# Mutational analysis of a nanobody designed against MsgA

The target is the DinI-like protein MsgA from Vibrio tapetis.

Target sequence: MRVEMMVQKDKLPKNGLSLITVELEKRLHGIFPDAKVRVRAGTSNRLDIYAHKDKKTLANNIVEQAFNEADEWLFSES

Starting nanobody (VHH), numbered sequentially rather than by an antibody scheme: EVQLVESGGGVVQPGGSLRLSCAASGFRFEFHSMSWVRQAPGKGPEWVSAISMFGELAYYADSVKGRFTISRDNSKNTLYLQMNSLRPEDTALYYCAKDKLVTTRGNYKISSQGTLVTVSS

Co-folded model of the target and the binder:
Amino acid sequence: MRVEMMVQKDKLPKNGLSLITVELEKRLHGIFPDAKVRVRAGTSNRLDIYAHKDKKTLANNIVEQAFNEADEWLFSES
Amino acid sequence: EVQLVESGGGVVQPGGSLRLSCAASGFRFEFHSMSWVRQAPGKGPEWVSAISMFGELAYYADSVKGRFTISRDNSKNTLYLQMNSLRPEDTALYYCAKDKLVTTRGNYKISSQGTLVTVSS
């Protein structure tokens, strides 16, 4: 499984890309131990999940749940 | 505070079109999936559509598939519902809602006044 994300950097804290990478890998490895996450800065927001169809929905839910909780892990120092 | 303000409702003839807007504030709109929910007179809330936080996945109730299109503009903190081929049974008060997950249909809290859509001859 490969998860590729592009985010607009203007609203992220310092080291925001690294924080996202670490958190998403941690959450995904609970179910998908071979998952690889790559997060890049860009001019738009994108999420691409490269996996079998039935695994994409579960992976997307894990990512969305992480961002629902972003105050706890992404913005906790600001 | 989380604030959701719907607009774009009105009275339209069957077969007509309307575009609803939902202006969001008080939370990080781009990090949350969003839904449209409607409530017809004398009925409970009915989930209509949901869209993922970056807009790449969209889901629709069977009753509206092919007629309604959900979209979002994260630069404007705005959610949209394009409603085409409207029918009398689409008459309802329409709300937007902040979802937990794009797949958790029907598990949302309505906290806004909504926008009224009336489809009538």

All structures and outcomes below are computational predictions, and none has been confirmed by experiment.

## Round 1: F31Y and G55E

Were the binder to take on F31Y and G55E, predicted binding would improve over the starting design, the initial reference. Y31 keeps the phenylalanine's packing against target F67 and F75 and also reaches L74, a hydrophobic patch suited to an aromatic ring. E55 only grazes target N45, where glycine made no stable contact, and binder F54 gains target V63. Neither mutation can be credited alone, and both enter the reference.

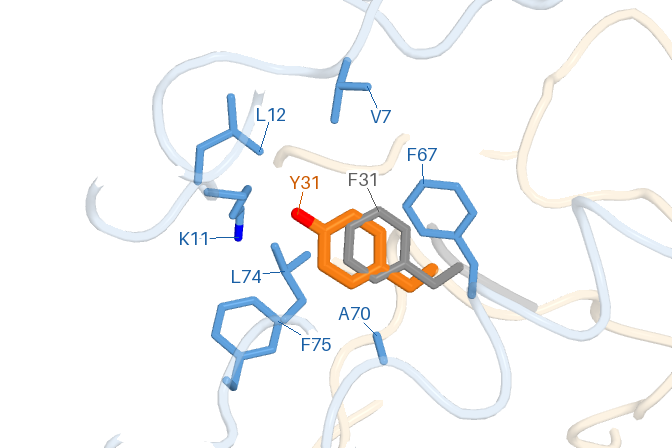
F31Y, with the old side chain gray, the new one orange, and target residues including F67, L74 and F75 blue. Only one of the repeated predictions is pictured each time, with dashes for its possible hydrogen bonds; the discussion ignores those that don't recur across predictions.

## Round 2: R28F and H32Y

Once R28F and H32Y are in the sequence, predicted affinity is essentially unchanged. F28 lies against target K11 and F75 but forfeits the arginine's salt bridge to D71. Y32 leaves target N68 to hydrogen-bond with D71, which also gains a salt bridge from binder K98. These new partners may compensate for the arginine. The reference stands.

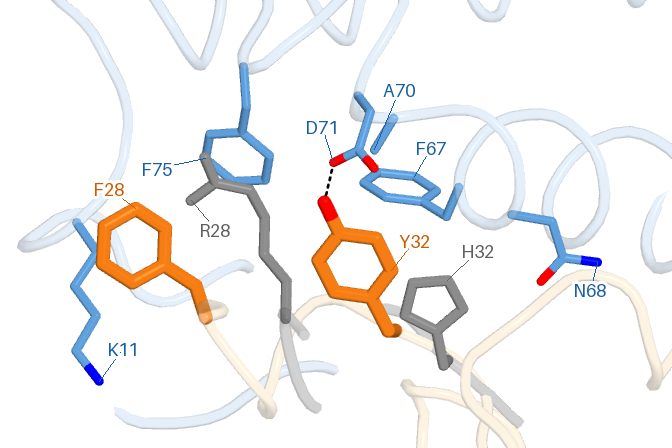
R28F and H32Y beside target K11, N68, D71 and F75.

## Round 3: E30Q and Y31E

In the E30Q/Y31E variant, modelled recognition of the target is far poorer than in the reference. The binder cannot be placed reliably, so its new contacts are unknown. Replacing the ring that covers target F67, L74 and F75 with a carboxylate is a plausible cause, although E30Q may contribute. Both are discarded.

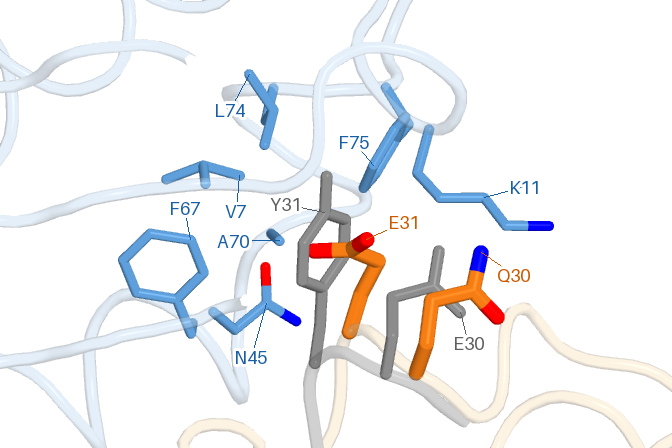
E30Q and Y31E with target K11, N45, F67 and F75.

## Round 4: F54L and V102N

Were the binder to acquire F54L and V102N, the result would be a large predicted loss of binding. In the reference, F54 nestles among target M5, N45, R46, L47 and V63, while V102 contacts target E64 through packing and a backbone hydrogen bond. The variant yields no trustworthy arrangement and is dropped. Leucine may fill the phenylalanine's site poorly, but its effect is not isolated.

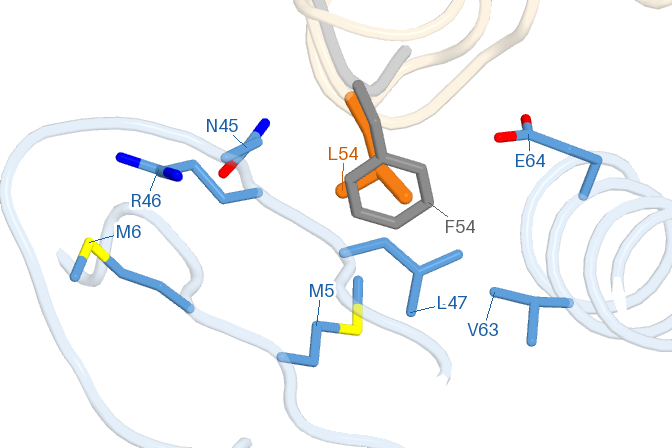
F54L among target M5, R46, L47 and V63.

## Round 5: H32S and E56N

With H32S and E56N in place, affinity is predicted to be much higher. N56 preserves the hydrogen bond to the backbone of target L47, rests against R46, and removes a negative charge near target D48. S32 gives up the histidine's contact with target N68, while binder S52 gains a hydrogen bond to target E64 and binder E55 pairs its backbone with that of target N45. Relief of charge repulsion is a likely contributor. Both mutations are carried forward.

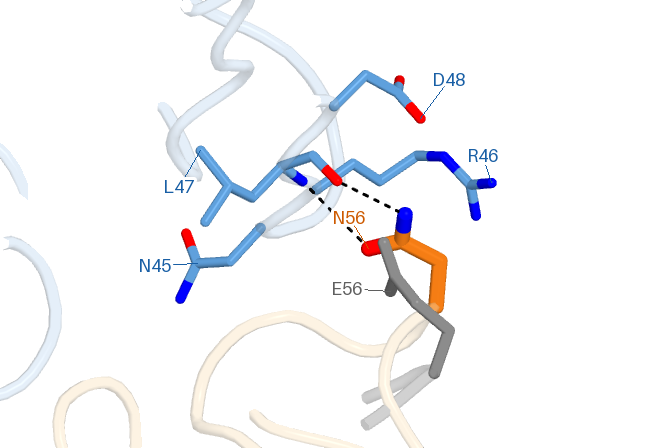
E56N beside target R46, L47 and D48.

## Round 6: E30D and E55G

The E30D/E55G variant is expected to recognize the target less well than the reference. D30 forms a salt bridge with target K11 but loses the glutamate's backbone hydrogen bond to target N45, and G55 also lets go of N45. The new charge pair apparently cannot offset weaker anchoring on this loop residue. Neither mutation is kept.

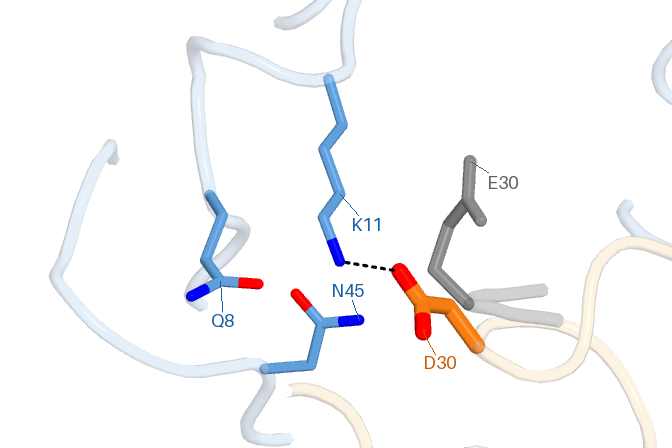
E30D near target Q8, K11 and N45.

## Round 7: S33Y and F54I

Adopting S33Y and F54I would bring a large loss of computed binding. I54 retains target R46 and L47 but no longer reaches M5, N45, V63 or F67. Y33 finds no lasting partner, whereas serine brushed target E64. The smaller, branched isoleucine seems unable to span the surface that the ring covers, and the reference is retained.

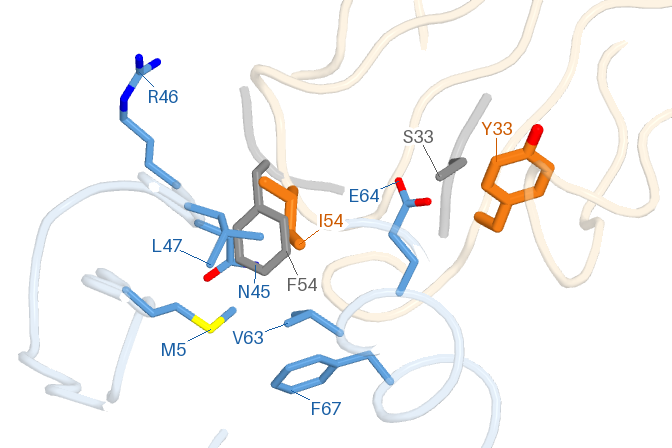
S33Y and F54I with target M5, L47, V63, E64 and F67.

## Round 8: E30S and T103A

Once E30S and T103A are introduced, predicted affinity is higher. S30 keeps the glutamate's contact with target K11 and its backbone hydrogen bond to N45, while A103 loses the threonine's hydrogen bond to target N61. Binder Y31 now also packs against target V7 and K11, suggesting that a smaller neighbor lets the ring settle more fully. The pair joins the reference, with the credit unresolved between them.

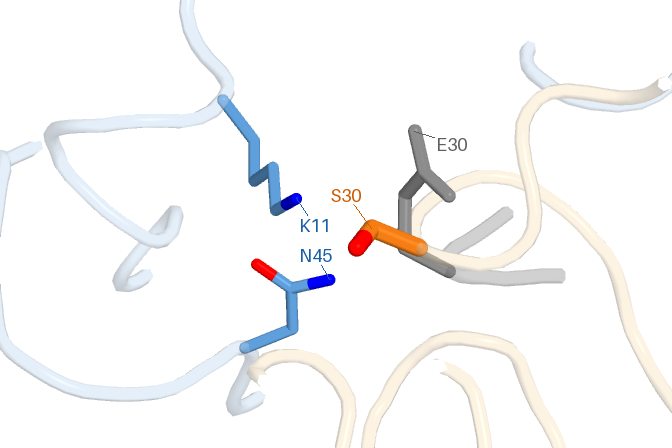
E30S beside target K11 and N45.

## Round 9: S30Y and Y59F

In the S30Y/Y59F variant, predicted recognition falls far below that of the reference. Y30 maintains the serine's contacts, but binder Y31 loses target V7 and K11, including a hydrogen bond to the K11 backbone. F59 sheds only a marginal contact with target N60. Bulk at position 30 may displace the adjacent ring. The variant is set aside.

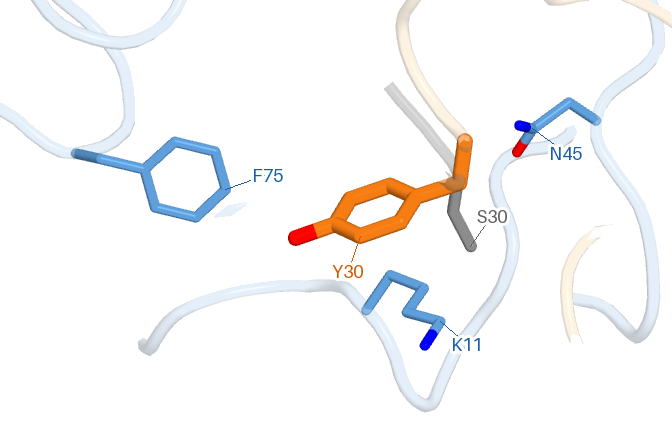
S30Y near target K11, N45 and F75.

## Round 10: S30E and L101G

Were the binder to take on S30E and L101G, modelled binding would weaken. E30 contacts target K11 and N45 as serine does, and G101, like leucine, only skims target E64. Binder Y31 again loses its packing on target V7 and K11, consistent with a preference for a small neighbor, and binder S33 loses its hydrogen bond to target E64. Neither mutation is retained.

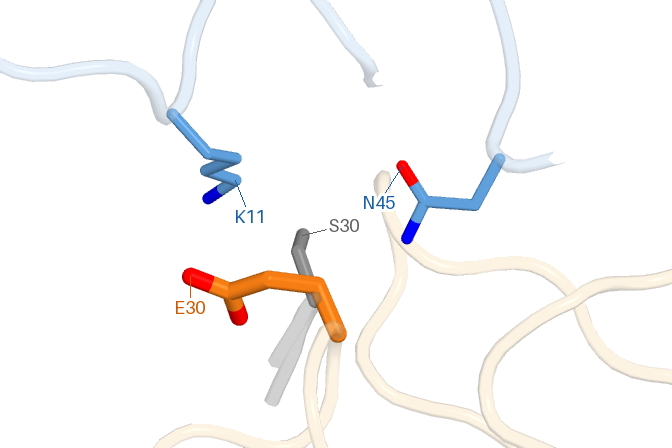
S30E beside target K11 and N45.

## Round 11: E55G and L101G

With E55G and L101G in the sequence, expected affinity is much lower. G55 loses the backbone pairing with target N45, while G101 makes only glancing contact with target E64 and N68. These small changes do not fully explain so large a drop, though the glycines may make their loops too flexible. The reference is unchanged.

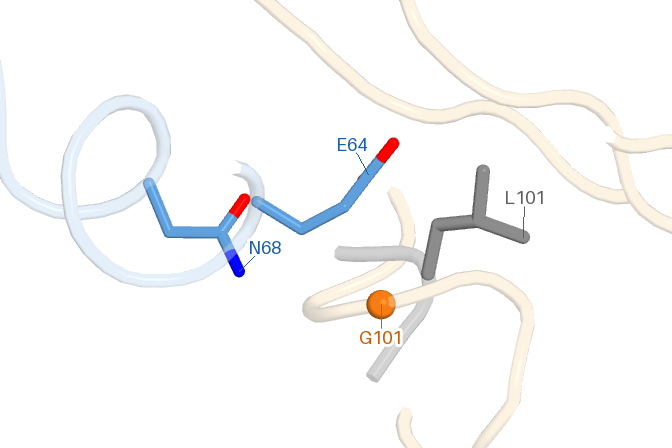
L101G near target E64 and N68.

## Round 12: N56Q and L57R

In the N56Q/L57R variant, computed recognition is far poorer than in the reference. The longer Q56 loses both the packing on target R46 and the hydrogen bond to the L47 backbone. R57 takes over that bond and adds another to target N60, but binder Y31 loses target V7 and its bond to K11. The new polar contacts appear not to replace the original fit, and both mutations are rejected.

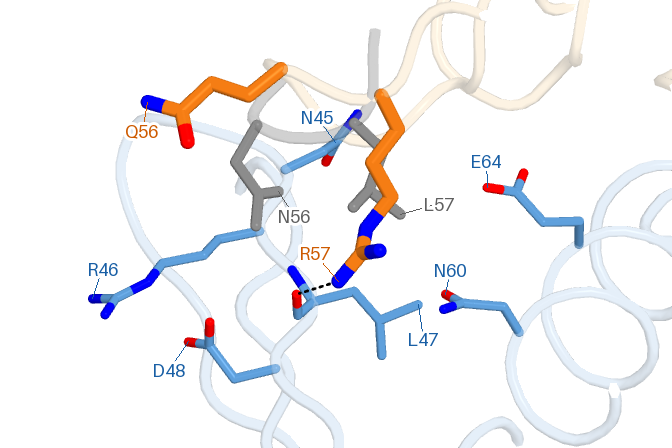
N56Q and L57R with target R46, L47 and N60.

## Round 13: S30E and S52Y

Taking on S30E and S52Y would reduce predicted binding. Y52 trades the serine's hydrogen bond to target E64 for packing on N60. E30 keeps the existing contacts, yet binder Y31 once more withdraws from target V7 and K11. A new salt bridge between binder E55 and target R46 seems insufficient to compensate, and the reference stands.

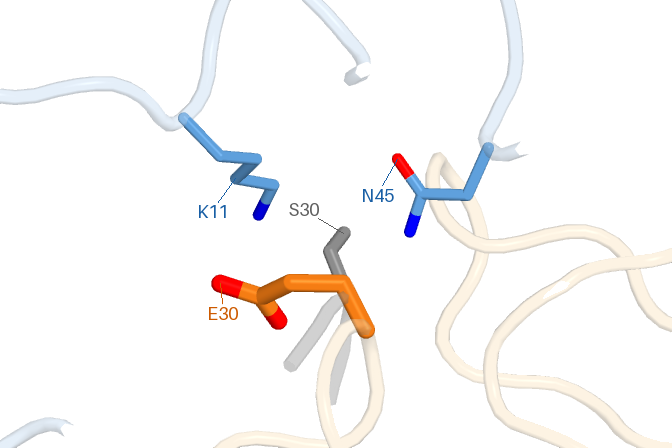
S30E with target K11 and N45.

## Round 14: Y31F and K109E

Once Y31F and K109E are present, modelled affinity is about the same. F31 packs against target V7, K11, F67, L74 and F75 as tyrosine does, lacking only the hydrogen bond to the K11 backbone. Binder position 109 makes no persistent contact in either form. The ring therefore appears to matter more than its hydroxyl. Neither mutation is adopted.

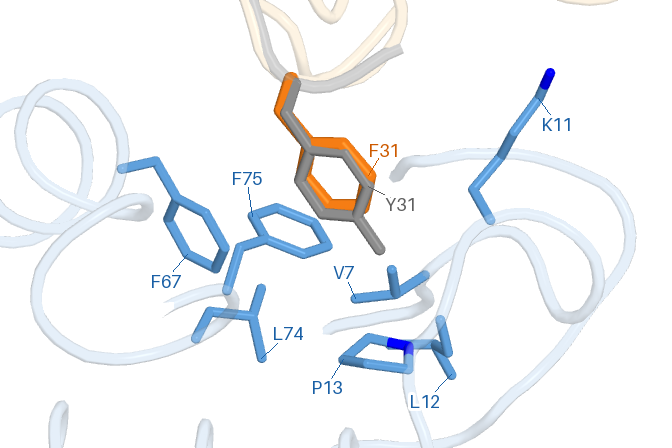
Y31F among target V7, K11, F67, L74 and F75.

## Round 15: S33N and M53T

The S33N/M53T variant shows poorer predicted recognition than the reference. N33 hydrogen-bonds to target N68 in place of E64. T53 keeps the backbone hydrogen bond to target N45 but loses the methionine's packing on F67, probably because it is too short. Either change could account for the decline, and neither is kept.

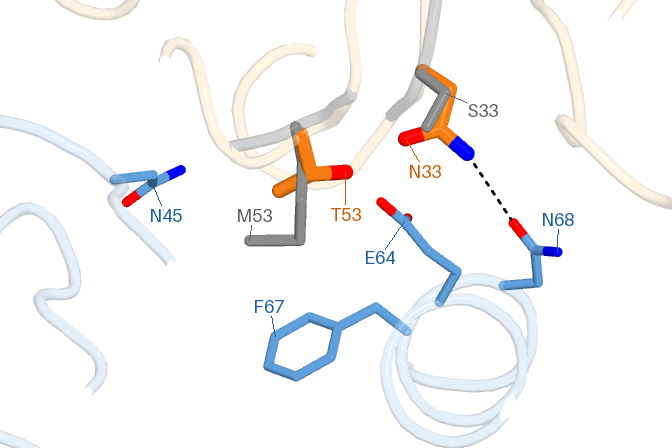
S33N and M53T with target N45, E64, F67 and N68.

## Round 16: S33G and L101Y

Were the binder to carry S33G and L101Y, computed binding would hardly change. G33 loses the serine's hydrogen bond to target E64, while Y101 leans on target Q65 where leucine merely grazed E64. The loss and gain may cancel, or both may be minor. The reference is retained.

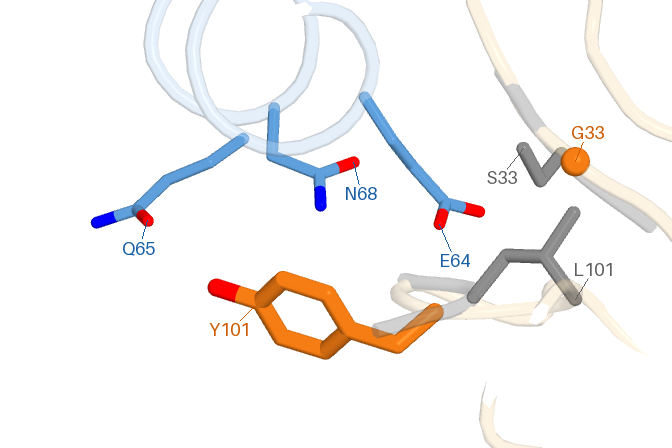
S33G and L101Y near target E64, Q65 and N68.

## Round 17: S30I and Y31F

With S30I and Y31F in place, predicted affinity is lower. I30 adds packing on target Q8, but F31 loses target V7 and K11 while keeping F67, L74 and F75. Because F31 reaches both lost residues when paired with S30 in round 14, the bulkier isoleucine is the likelier cause. The pair is discarded.

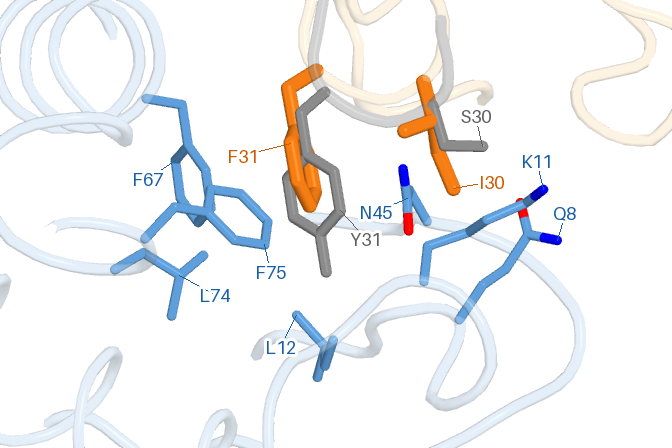
S30I and Y31F with target Q8, K11, F67 and F75.

## Round 18: R28F and Y31F

In the R28F/Y31F variant, recognition is predicted to be far poorer than in the reference. F28 still touches target F75 but cannot form the salt bridge to D71, and F31 loses target L74 and the hydrogen bond to K11. As Y31F is tolerated in round 14, the missing arginine probably dominates. Unlike in round 2, target D71 gains no substitute partner. The reference stands.

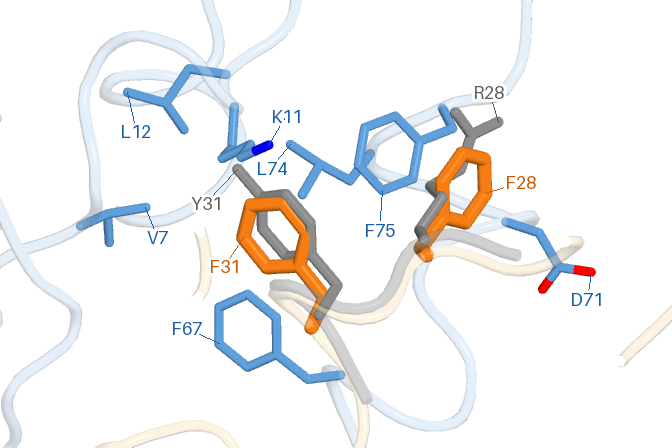
R28F and Y31F beside target K11, D71, L74 and F75.

## Round 19: R28H and M53L

Were the binder to acquire R28H and M53L, a large loss of binding would be expected. H28 retains target F75 but loses the salt bridge to D71, in keeping with a shorter, mostly uncharged side chain. L53 reproduces the methionine's contacts with target N45 and F67, although binder S33 loses its bond to target E64. This again points toward position 28, and neither mutation is kept.

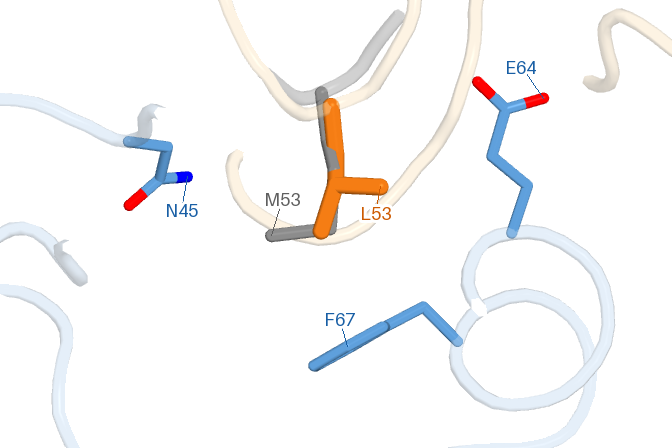
M53L near target N45, E64 and F67.

## The final design and what the predictions favor

The best design is the reference established in round 8. It carries E30S, F31Y, H32S, G55E, E56N and T103A, has a confidently modelled interface, and is predicted to bind far better than the starting nanobody.

Final sequence: EVQLVESGGGVVQPGGSLRLSCAASGFRFSYSSMSWVRQAPGKGPEWVSAISMFENLAYYADSVKGRFTISRDNSKNTLYLQMNSLRPEDTALYYCAKDKLVATRGNYKISSQGTLVTVSS

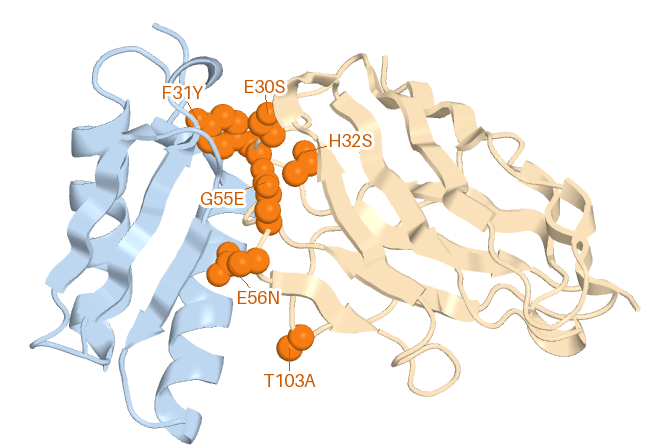
The whole final complex, with the target pale blue, the binder pale orange, and side chains that differ from the start as orange spheres.

The predictions favor aromatic anchors at binder positions 31 and 54: tyrosine or phenylalanine at 31 against target V7, K11, F67, L74 and F75, and phenylalanine at 54 across target M5, N45, R46, L47, V63 and F67. Around them, they favor arginine at 28 to pair with target D71, a small serine at 30, and neutral asparagine at 56 to bond with the target L47 backbone. Binder S33 and S52 supply hydrogen bonds to target E64, while the backbones of binder residues 30, 53 and 55 hold target N45.

Because mutations are tested in pairs, individual preferences remain inferences. The predictions argue against larger residues at binder position 30, a negative charge at 31 or 56, aliphatic replacements at 54, glycine at 55, and leaving target D71 without a charged partner.